# Fitting a nanobody to a helix and loop surface of YerC/YecD

How can a binder grip a short, glycine-rich loop where opposite charges lie close to greasy side chains? This site on the TrpR-like protein YerC/YecD, from Bacillota, poses that problem. The loop offers backbone groups and a glutamate, while the flanking helices present leucines, a tyrosine and basic residues. Covering nonpolar surface generally pays, but polar groups that lose their water need new partners.

Target sequence: MDMLHTETVDKLFRAILSLKTIDECYALFIDLCTVNEIIEMAQRFDAADRLNRGENYAYITEKTGMSTATIARVRKCLLYGEGGYRLALSRISSDSEQNNDQKTSTESVNIDDKDKNAQQ

Starting nanobody sequence: QLQLVESGGGLVQAGGSLRLSCTASGSTKAMGWFRQGPGKEREFVAVIYVRIDYPYYVDSVKGRFTISRDNAKNTLYLQMNSLKSEDTAVYYCAAGSRYDYDEEYWGKGTRVTVSS

In silico complex, binder last:
């Protein structure tokens, strides 16, 4: 029996799926979480994004201050987790804003992004 | 303890095709393939995330390899088309167990040799 698949958890996820704007996300998550919880989630997602682009641990630690233990846990989720990081990163990339962490690459307007982050 | 059993390796000519299989003894979150060529380090090839049915590939095999899963058989497949000599390697099935927290599990490997 999966302890997470409950009516209560599903209802929370349906509420999250109903959000339409970044302001609505801030409103719900600030009510739901502490500030530190939000910051920690954002840091993990940033690590996933950087790993997905092929940045190595030393560079990520230098730029963000994250511990190598945190980076390693995120990498394990990218390789062997549920796929949530890969899916979410793919979707926000295809919405085609600039990747702020990419150095200079001003690709032609298209979102033909190269998910060439398969370094291991 | 999760067990992974691979099959389907063999000798094939360049340009040919081969299909690898891997059967898992229990539930997994993701299953994937790694390979190790002669004198090289093990490298990632492909993974499929079970809950969302989402495949992901290393660039060098995109368009040639297809990863898939048969949920009823708990079996992972790697269809390898347009094989090249540089695809010669021992292919390992890998998975993270749903119940063994941070455990990674590996099969014994199946050898693929691409001759030309």
């Amino acid at each position: 029996m999966d302890m997470l698949h409950t009516e209560t958890v599903d209802k929370l996820f349906r509420a999250i799926l109903s959000l339409k704007t970044i302001d609505e996300c801030y409103a719900l998550f600030i009510d739901l979480c502490t500030v530190n919880e939000i910051i920690e989630m954002a840091q993990r997602f940033d690590a996933a994004d950087r790993l997905n682009r092929g940045e190595n641990y030393a560079y990520i630690t230098e730029k963000t201050g994250m511990s190598t233990a945190t980076i390693a846990r995120v990498r394990k989720c990218l390789l062997y987790g549920e796929g949530g990081y890969r899916l979410a990163l793919s979707r926000i990339s295809s919405d085609s804003e600039q990747n702020n962490d990419q150095k200079t690459s001003t690709e032609s307007v298209n979102i033909d992004d190269k998910d060439k982050n398969a370094q291991q | 303890q999760l067990q992974l059993v691979e099959s389907g390796g063999g000798l094939v000519q360049a340009g040919g095709s081969l299909r690898l299989s891997c059967t898992a003894s229990g539930s997994t979150k993701a299953m994937g393939w790694f390979r190790q060529g002669p004198g090289k380090e093990r490298e990632f090839v492909a993974v499929i995330y079970v809950r969302i049915d989402y495949p992901y590939y290393v660039d060098s095999v995109k368009g040639r390899f297809t990863i898939s899963r048969d949920n009823a058989k708990n079996t992972l497949y790697l269809q390898m088309n347009s094989l090249k000599s540089e695809d010669t390697a021992v292919y390992y099935c890998a998975a993270g167990s749903r119940y063994d927290y941070d455990e990674e599990y590996w099969g014994k490997g199946t050898r693929v040799t691409v001759s030309s």

Both chains are numbered sequentially, so nanobody positions do not follow an antibody numbering scheme. Every structure here is a prediction, and every binding outcome is inferred from those models without any measurement. Each mutant is compared with the parent sequence, meaning the best design so far.

## p.Tyr49Gln

Binder Tyr49 hydrogen-bonds to the target's Leu78 backbone and to Arg86, and lies against Gly81, Glu82, Gly83 and Arg86. Can glutamine, which also forms hydrogen bonds, take its place?

Result: The swap is expected to reduce affinity sharply. The mutant cannot be placed reliably on the target, which suggests that a polar tip is insufficient without tyrosine's shape and reach.

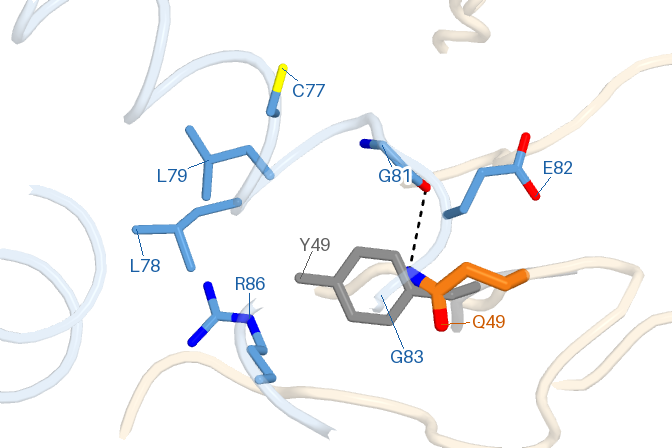
The p.Tyr49Gln swap, with the old side chain gray, the new one orange, and target residues, including Leu78, Glu82 and Arg86, blue. In every panel, a dashed line is a polar contact in that particular model; the text counts only contacts that most of the models share.

## p.Tyr56Phe

Binder Tyr56 rests against target Arg86. What happens when phenylalanine keeps the ring and drops the hydroxyl?

Result: The change is predicted to be neutral, and the parent sequence stays. In a shifted pose, Phe56 touches target Arg86 and Leu87, while binder Tyr54 loses its contact with Leu87. The ring appears to do most of the work here.

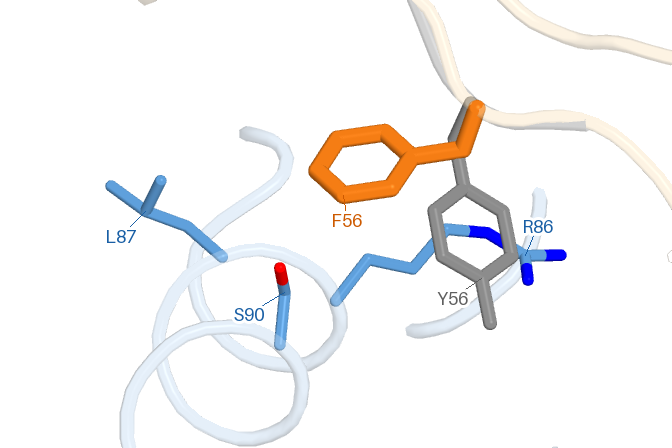
Overlay of p.Tyr56Phe near target Arg86, Leu87 and Ser90.

## p.Tyr54Phe

Nearby, binder Tyr54 covers target Arg86 and Leu87. Does a swap to phenylalanine matter at this position?

Result: Computed binding is essentially unchanged, so tyrosine remains. Phe54 keeps both contacts, implying that the hydroxyl adds little.

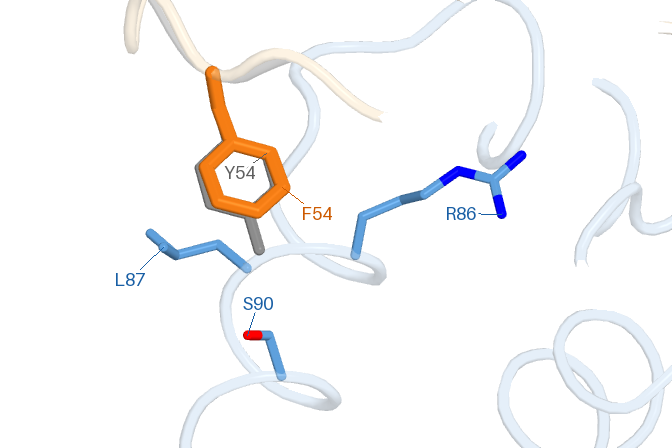
Overlay of p.Tyr54Phe beside target Arg86, Leu87 and Ser90.

## p.Tyr49Lys

The target loop under binder Tyr49 includes acidic Glu82, and the tyrosine also bonds to target Leu78 and Arg86. How does a positively charged lysine fare here?

Result: The modelled interface deteriorates severely, and no dependable binding pose emerges. A flexible chain probably cannot reproduce the ring's fit over the loop, and its charge could meet Arg86 as well as Glu82.

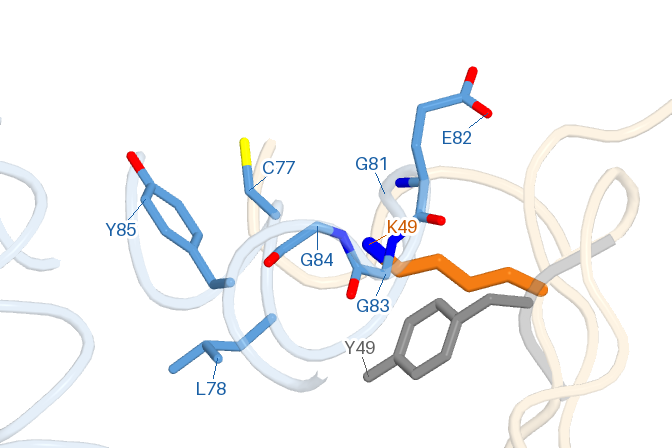
The p.Tyr49Lys mutant laid onto the parent's pose, with target Leu78, Gly81, Glu82 and Gly83.

## p.Tyr56Arg

Binder Tyr56 leans on target Arg86. Two arginines can stack despite their like charges, so what does arginine do in its place?

Result: This swap is computed to be strongly unfavorable. The binding geometry becomes too uncertain to read contacts from. An uncharged ring plausibly suits the surface of Arg86 better than a flexible, charged side chain does.

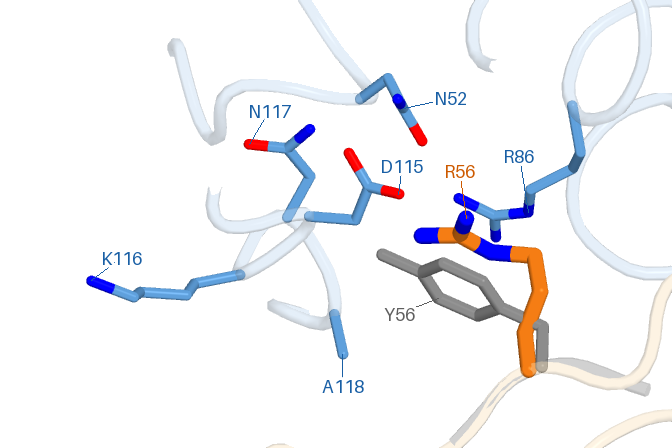
The p.Tyr56Arg mutant superimposed on the parent's pose, near target Asn52 and Arg86.

## p.Lys29Arg

Binder Lys29 touches Gly81 and Glu82 in the target loop. Does arginine, with the same charge, make a difference?

Result: The swap is expected to enhance affinity, and this mutant becomes the parent sequence. The pose shifts, but Arg29 touches the same residues, so the contacts alone do not explain the gain. Its longer reach and broader charged group may suit the neighborhood of Glu82.

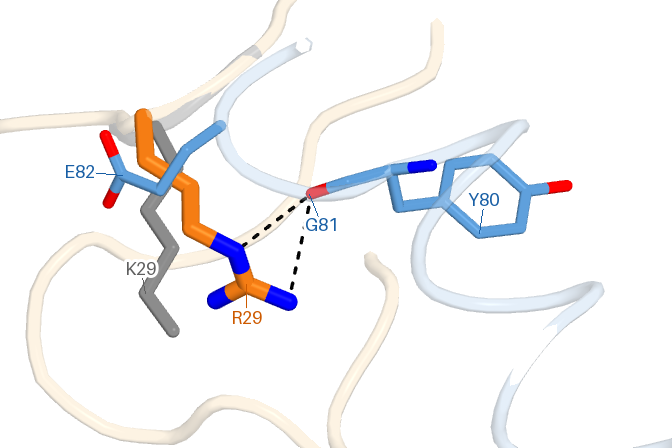
Overlay of p.Lys29Arg with target Tyr80, Gly81 and Glu82.

## p.Ile52Thr

Binder Ile52 nestles against target Gly83 and Leu87. Can threonine, similarly branched but smaller and polar, fill that space?

Result: Computed binding goes down. The nanobody repositions, and Thr52 only grazes target Glu82. The likely cost is the loss of nonpolar contact with Gly83 and Leu87.

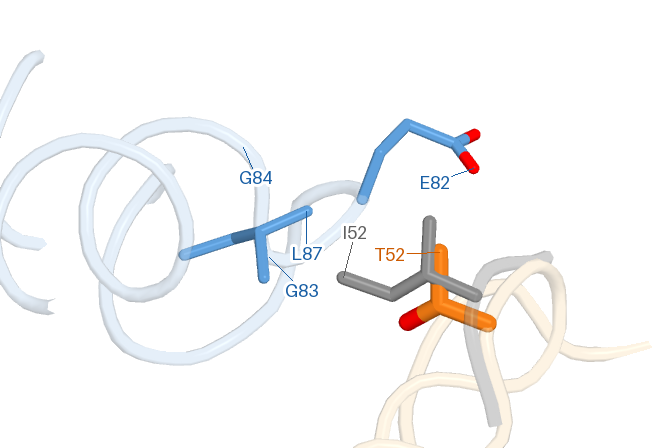
Close-up of p.Ile52Thr with target Glu82, Gly83, Gly84 and Leu87.

## p.Arg29His

Binder Arg29 now lies against target Gly81 and Glu82. What follows when it becomes histidine, a compact ring able to form hydrogen bonds?

Result: The change is predicted to be deleterious, so arginine stays. His29 touches and hydrogen-bonds to Glu82 but leaves Gly81, while binder Asp102 gains a salt bridge to target Arg73. These new bonds apparently do not make up for arginine's reach and steady positive charge.

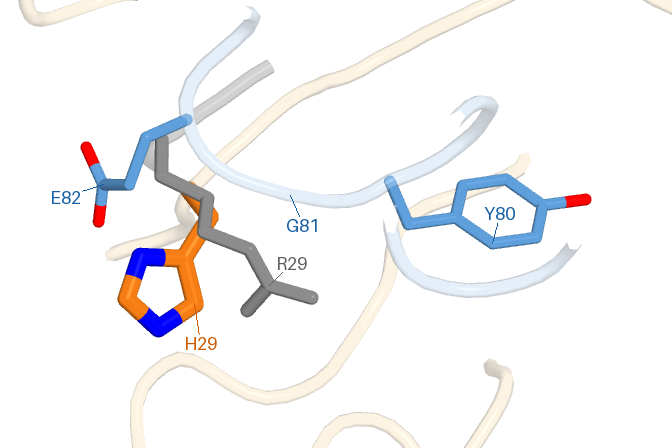
Close-up of p.Arg29His beside target Tyr80, Gly81 and Glu82.

## p.Glu104Pro

In the current parent sequence, binder Glu104 lies against target Tyr80 and hydrogen-bonds to it. How does proline, rigid and uncharged, compare?

Result: The modelled interface improves, and the swap is carried forward. Pro104 still touches Tyr80, without the hydrogen bond. Elsewhere, binder Arg29 gains a salt bridge to target Glu82, and binder Tyr49 settles against target Leu78. Proline may offer the aromatic ring a nonpolar surface while sparing the cost of partly burying a charge.

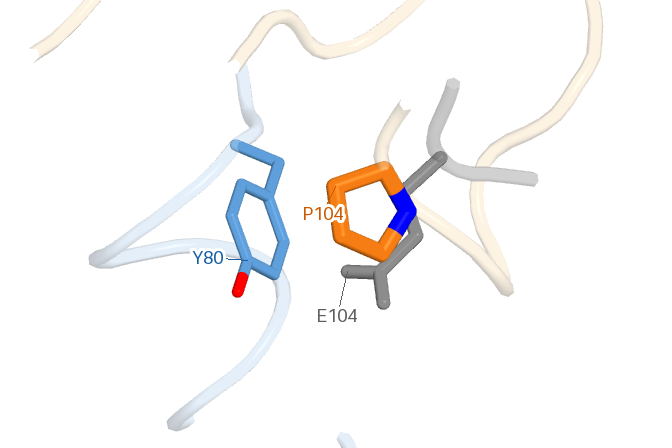
Close-up of p.Glu104Pro next to target Tyr80.

## p.Tyr49Trp

Binder Tyr49 now contacts target Leu78, Gly81, Glu82, Gly83 and Arg86, with both hydrogen bonds in place. What does tryptophan's larger aromatic surface do here?

Result: Computed binding falls steeply, and the mutant has no trustworthy pose. Aromatic character alone seems insufficient: tryptophan is probably too bulky, and it lacks a hydroxyl that can both donate and accept hydrogen bonds.

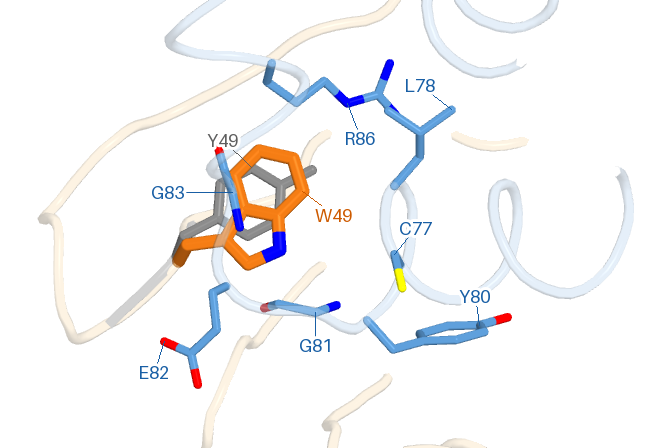
The p.Tyr49Trp mutant laid onto the parent's pose, with target Leu78, Tyr80, Glu82 and Arg86.

## p.Tyr99Lys

Binder Tyr99 makes no consistent contact with the target. Does a long, positively charged lysine change the picture?

Result: No appreciable effect on affinity is expected, and the swap is not kept. Although the pose moves, Lys99 also finds no lasting partner, which suggests that this side chain lies outside the working interface.

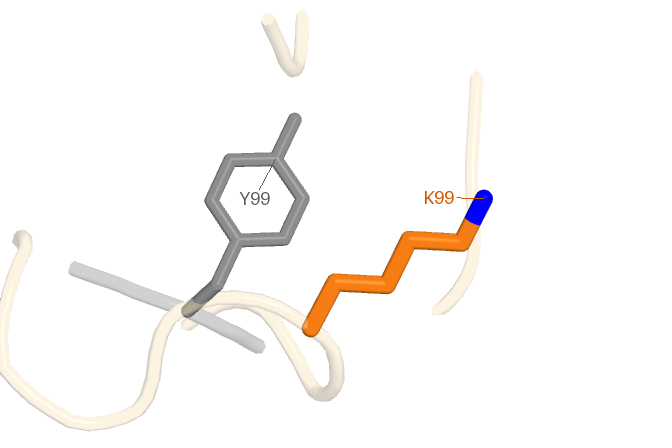
Close-up of p.Tyr99Lys, with no target residue near enough to be drawn.

## p.Tyr56Glu

In this parent sequence, binder Tyr56 hydrogen-bonds to target Asn52 and rests on Arg86. What happens with glutamate, whose charge is opposite to arginine's?

Result: The swap is predicted to be highly deleterious. Glu56 touches Arg86 in an altered pose but forms no salt bridge. The Asn52 bond disappears, and binder Tyr49 no longer presses against target Leu78. Since phenylalanine is tolerated and both charged replacements fare badly, the position seems to need a neutral ring.

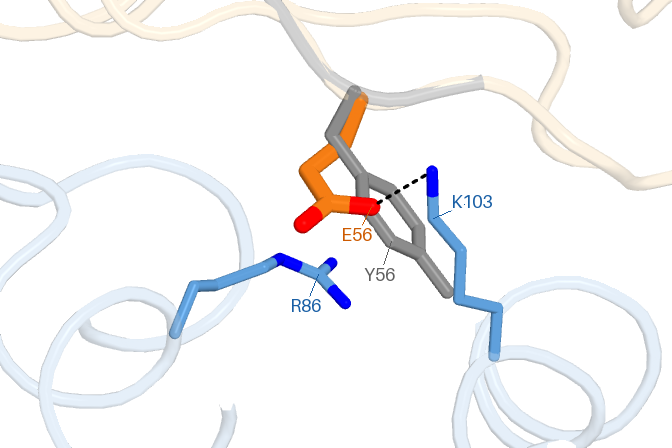
Overlay of p.Tyr56Glu with target Arg86 and Lys103.

## p.Arg51Ser

Binder Arg51 forms a salt bridge with target Glu82. Can the small, polar serine serve the same partner?

Result: The modelled interface deteriorates. Ser51 does hydrogen-bond to Glu82, and in the shifted pose binder Asp102 gains a backbone hydrogen bond with target Lys76. However, the salt bridges from both binder Arg51 and Arg29 to Glu82 are gone, a loss that probably outweighs the new bonds.

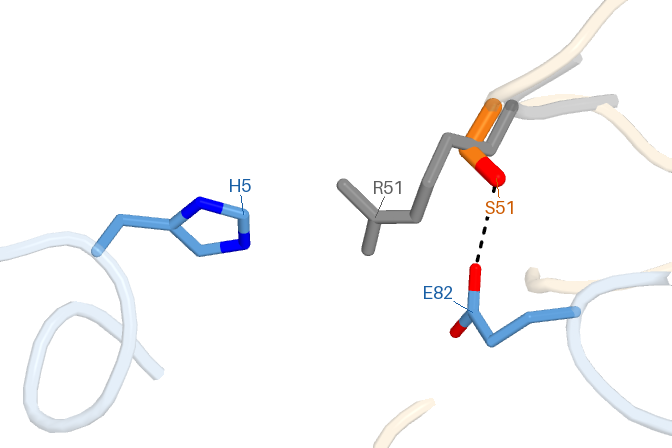
Close-up of p.Arg51Ser with target His5 and Glu82.

## p.Ile52Val

Binder Ile52 still sits against target Gly83 and Leu87. What is the effect of valine, which is one carbon shorter?

Result: Computed binding holds about level, and isoleucine is retained. Val52 preserves both contacts. Valine and threonine are close in size, so their different outcomes suggest that nonpolar character matters more here than length.

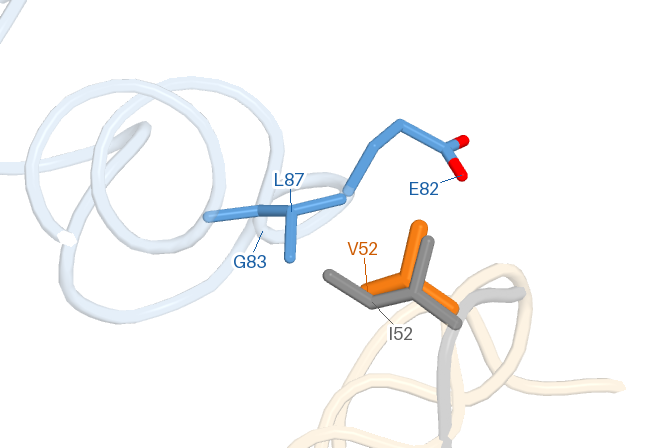
Overlay of p.Ile52Val near target Glu82, Gly83 and Leu87.

## p.Ala30Ser

Binder Ala30 is tucked against target Tyr80. What happens when serine adds a hydroxyl to this small side chain?

Result: The swap is computed to be favorable and joins the parent sequence. Ser30 keeps the contact and hydrogen-bonds to the Tyr80 backbone. As the pose adjusts, binder Arg29 also bonds to that backbone, giving up its salt bridge with target Glu82. Supplying partners for the exposed backbone is the likely benefit.

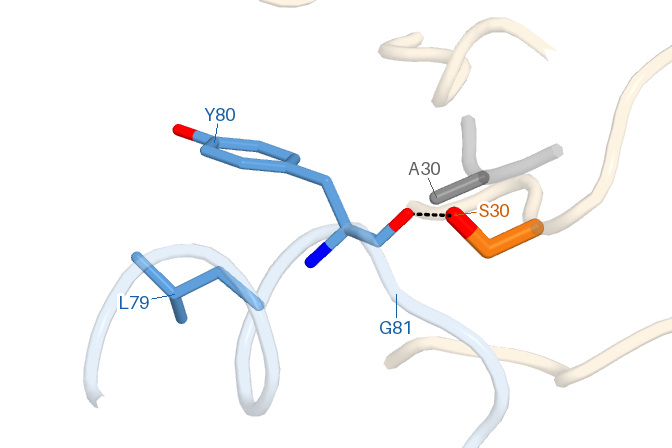
Close-up of p.Ala30Ser with target Leu79, Tyr80 and Gly81.

## p.Tyr54Glu

Binder Tyr54 covers target Arg86 and Leu87, and in this parent sequence it also hydrogen-bonds to Ser90. How does glutamate fare among these basic, nonpolar and polar neighbors?

Result: The change is expected to reduce affinity greatly. The nanobody shifts, Glu54 merely brushes Leu87, and binder Tyr56 loses its hydrogen bond to target Asn52. Given that phenylalanine is tolerated, the probable cause is replacing a broad ring with a charge beside a leucine.

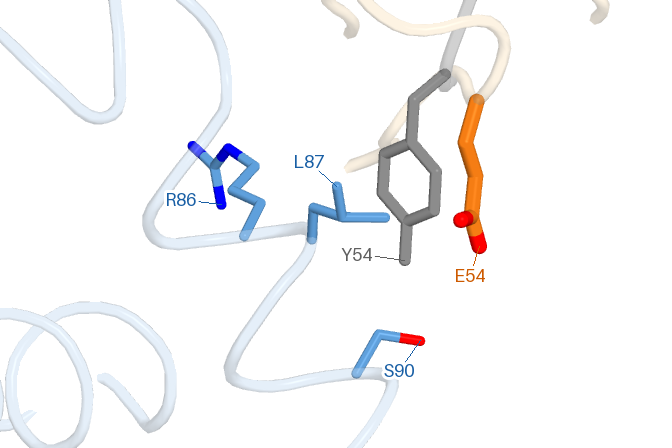
Close-up of p.Tyr54Glu with target Arg86, Leu87 and Ser90.

## p.Tyr49Asp

Binder Tyr49 continues to lie across the target loop, linking the Leu78 backbone and Arg86 through hydrogen bonds. Can aspartate, a common partner for arginine, stand in?

Result: The modelled interface deteriorates drastically, with no convincing placement of the nanobody. Aspartate is probably too short to span these partners and may be repelled by target Glu82. As with the other replacements here, tyrosine's particular geometry is lost.

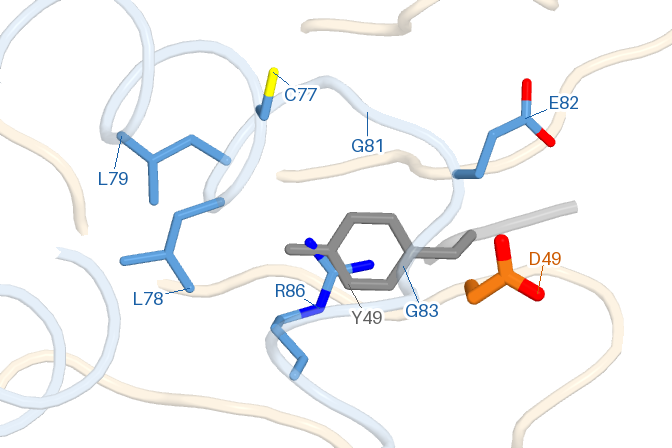
Close-up of p.Tyr49Asp with target Leu78, Gly81, Glu82, Gly83 and Arg86.

## p.Lys29Arg + p.Ala30Ser + p.Glu104Pro

The best design overall combines these three swaps. Its computed binding is far better than that of the starting nanobody, although confidence in the predicted interface is only moderate.

Final sequence: QLQLVESGGGLVQAGGSLRLSCTASGSTRSMGWFRQGPGKEREFVAVIYVRIDYPYYVDSVKGRFTISRDNAKNTLYLQMNSLKSEDTAVYYCAAGSRYDYDEPYWGKGTRVTVSS

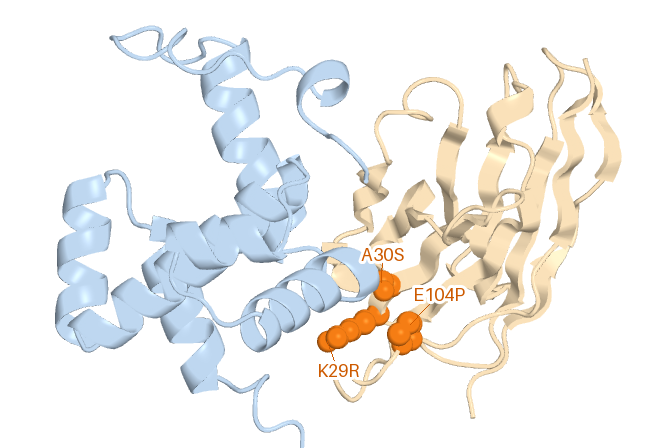
The whole final complex, with the target pale blue, the binder pale orange, and the side chains that differ from the start shown as orange spheres.

## What this target wants from a binder

The predictions favor tyrosine at binder position 49, lying over the target loop from Gly81 to Gly83 and bonding to the Leu78 backbone and Arg86. Beside it, they favor neutral aromatic rings at binder positions 54 and 56 and a branched, nonpolar side chain at 52, which together cover target Arg86 and Leu87. Phenylalanine serves about as well as tyrosine at either 54 or 56, as does valine for isoleucine at 52.

Near target Glu82, the models prefer arginine at binder positions 29 and 51, with Arg51 supplying the salt bridge in the final design. Around target Tyr80, they favor binder Ser30, which joins Arg29 in bonding to the backbone, and Pro104 as a nonpolar contact. Binder Phe34 touches target Leu79 and Tyr80, and binder Phe44 touches Leu79, though no mutant tests their importance.

The predictions argue against replacing binder Tyr49, making position 52 polar, or trading either arginine for a short, largely neutral residue. They also disfavor charge at 54 or 56, even a negative charge that looks complementary to target Arg86. In these models, that arginine is best met with aromatic rings.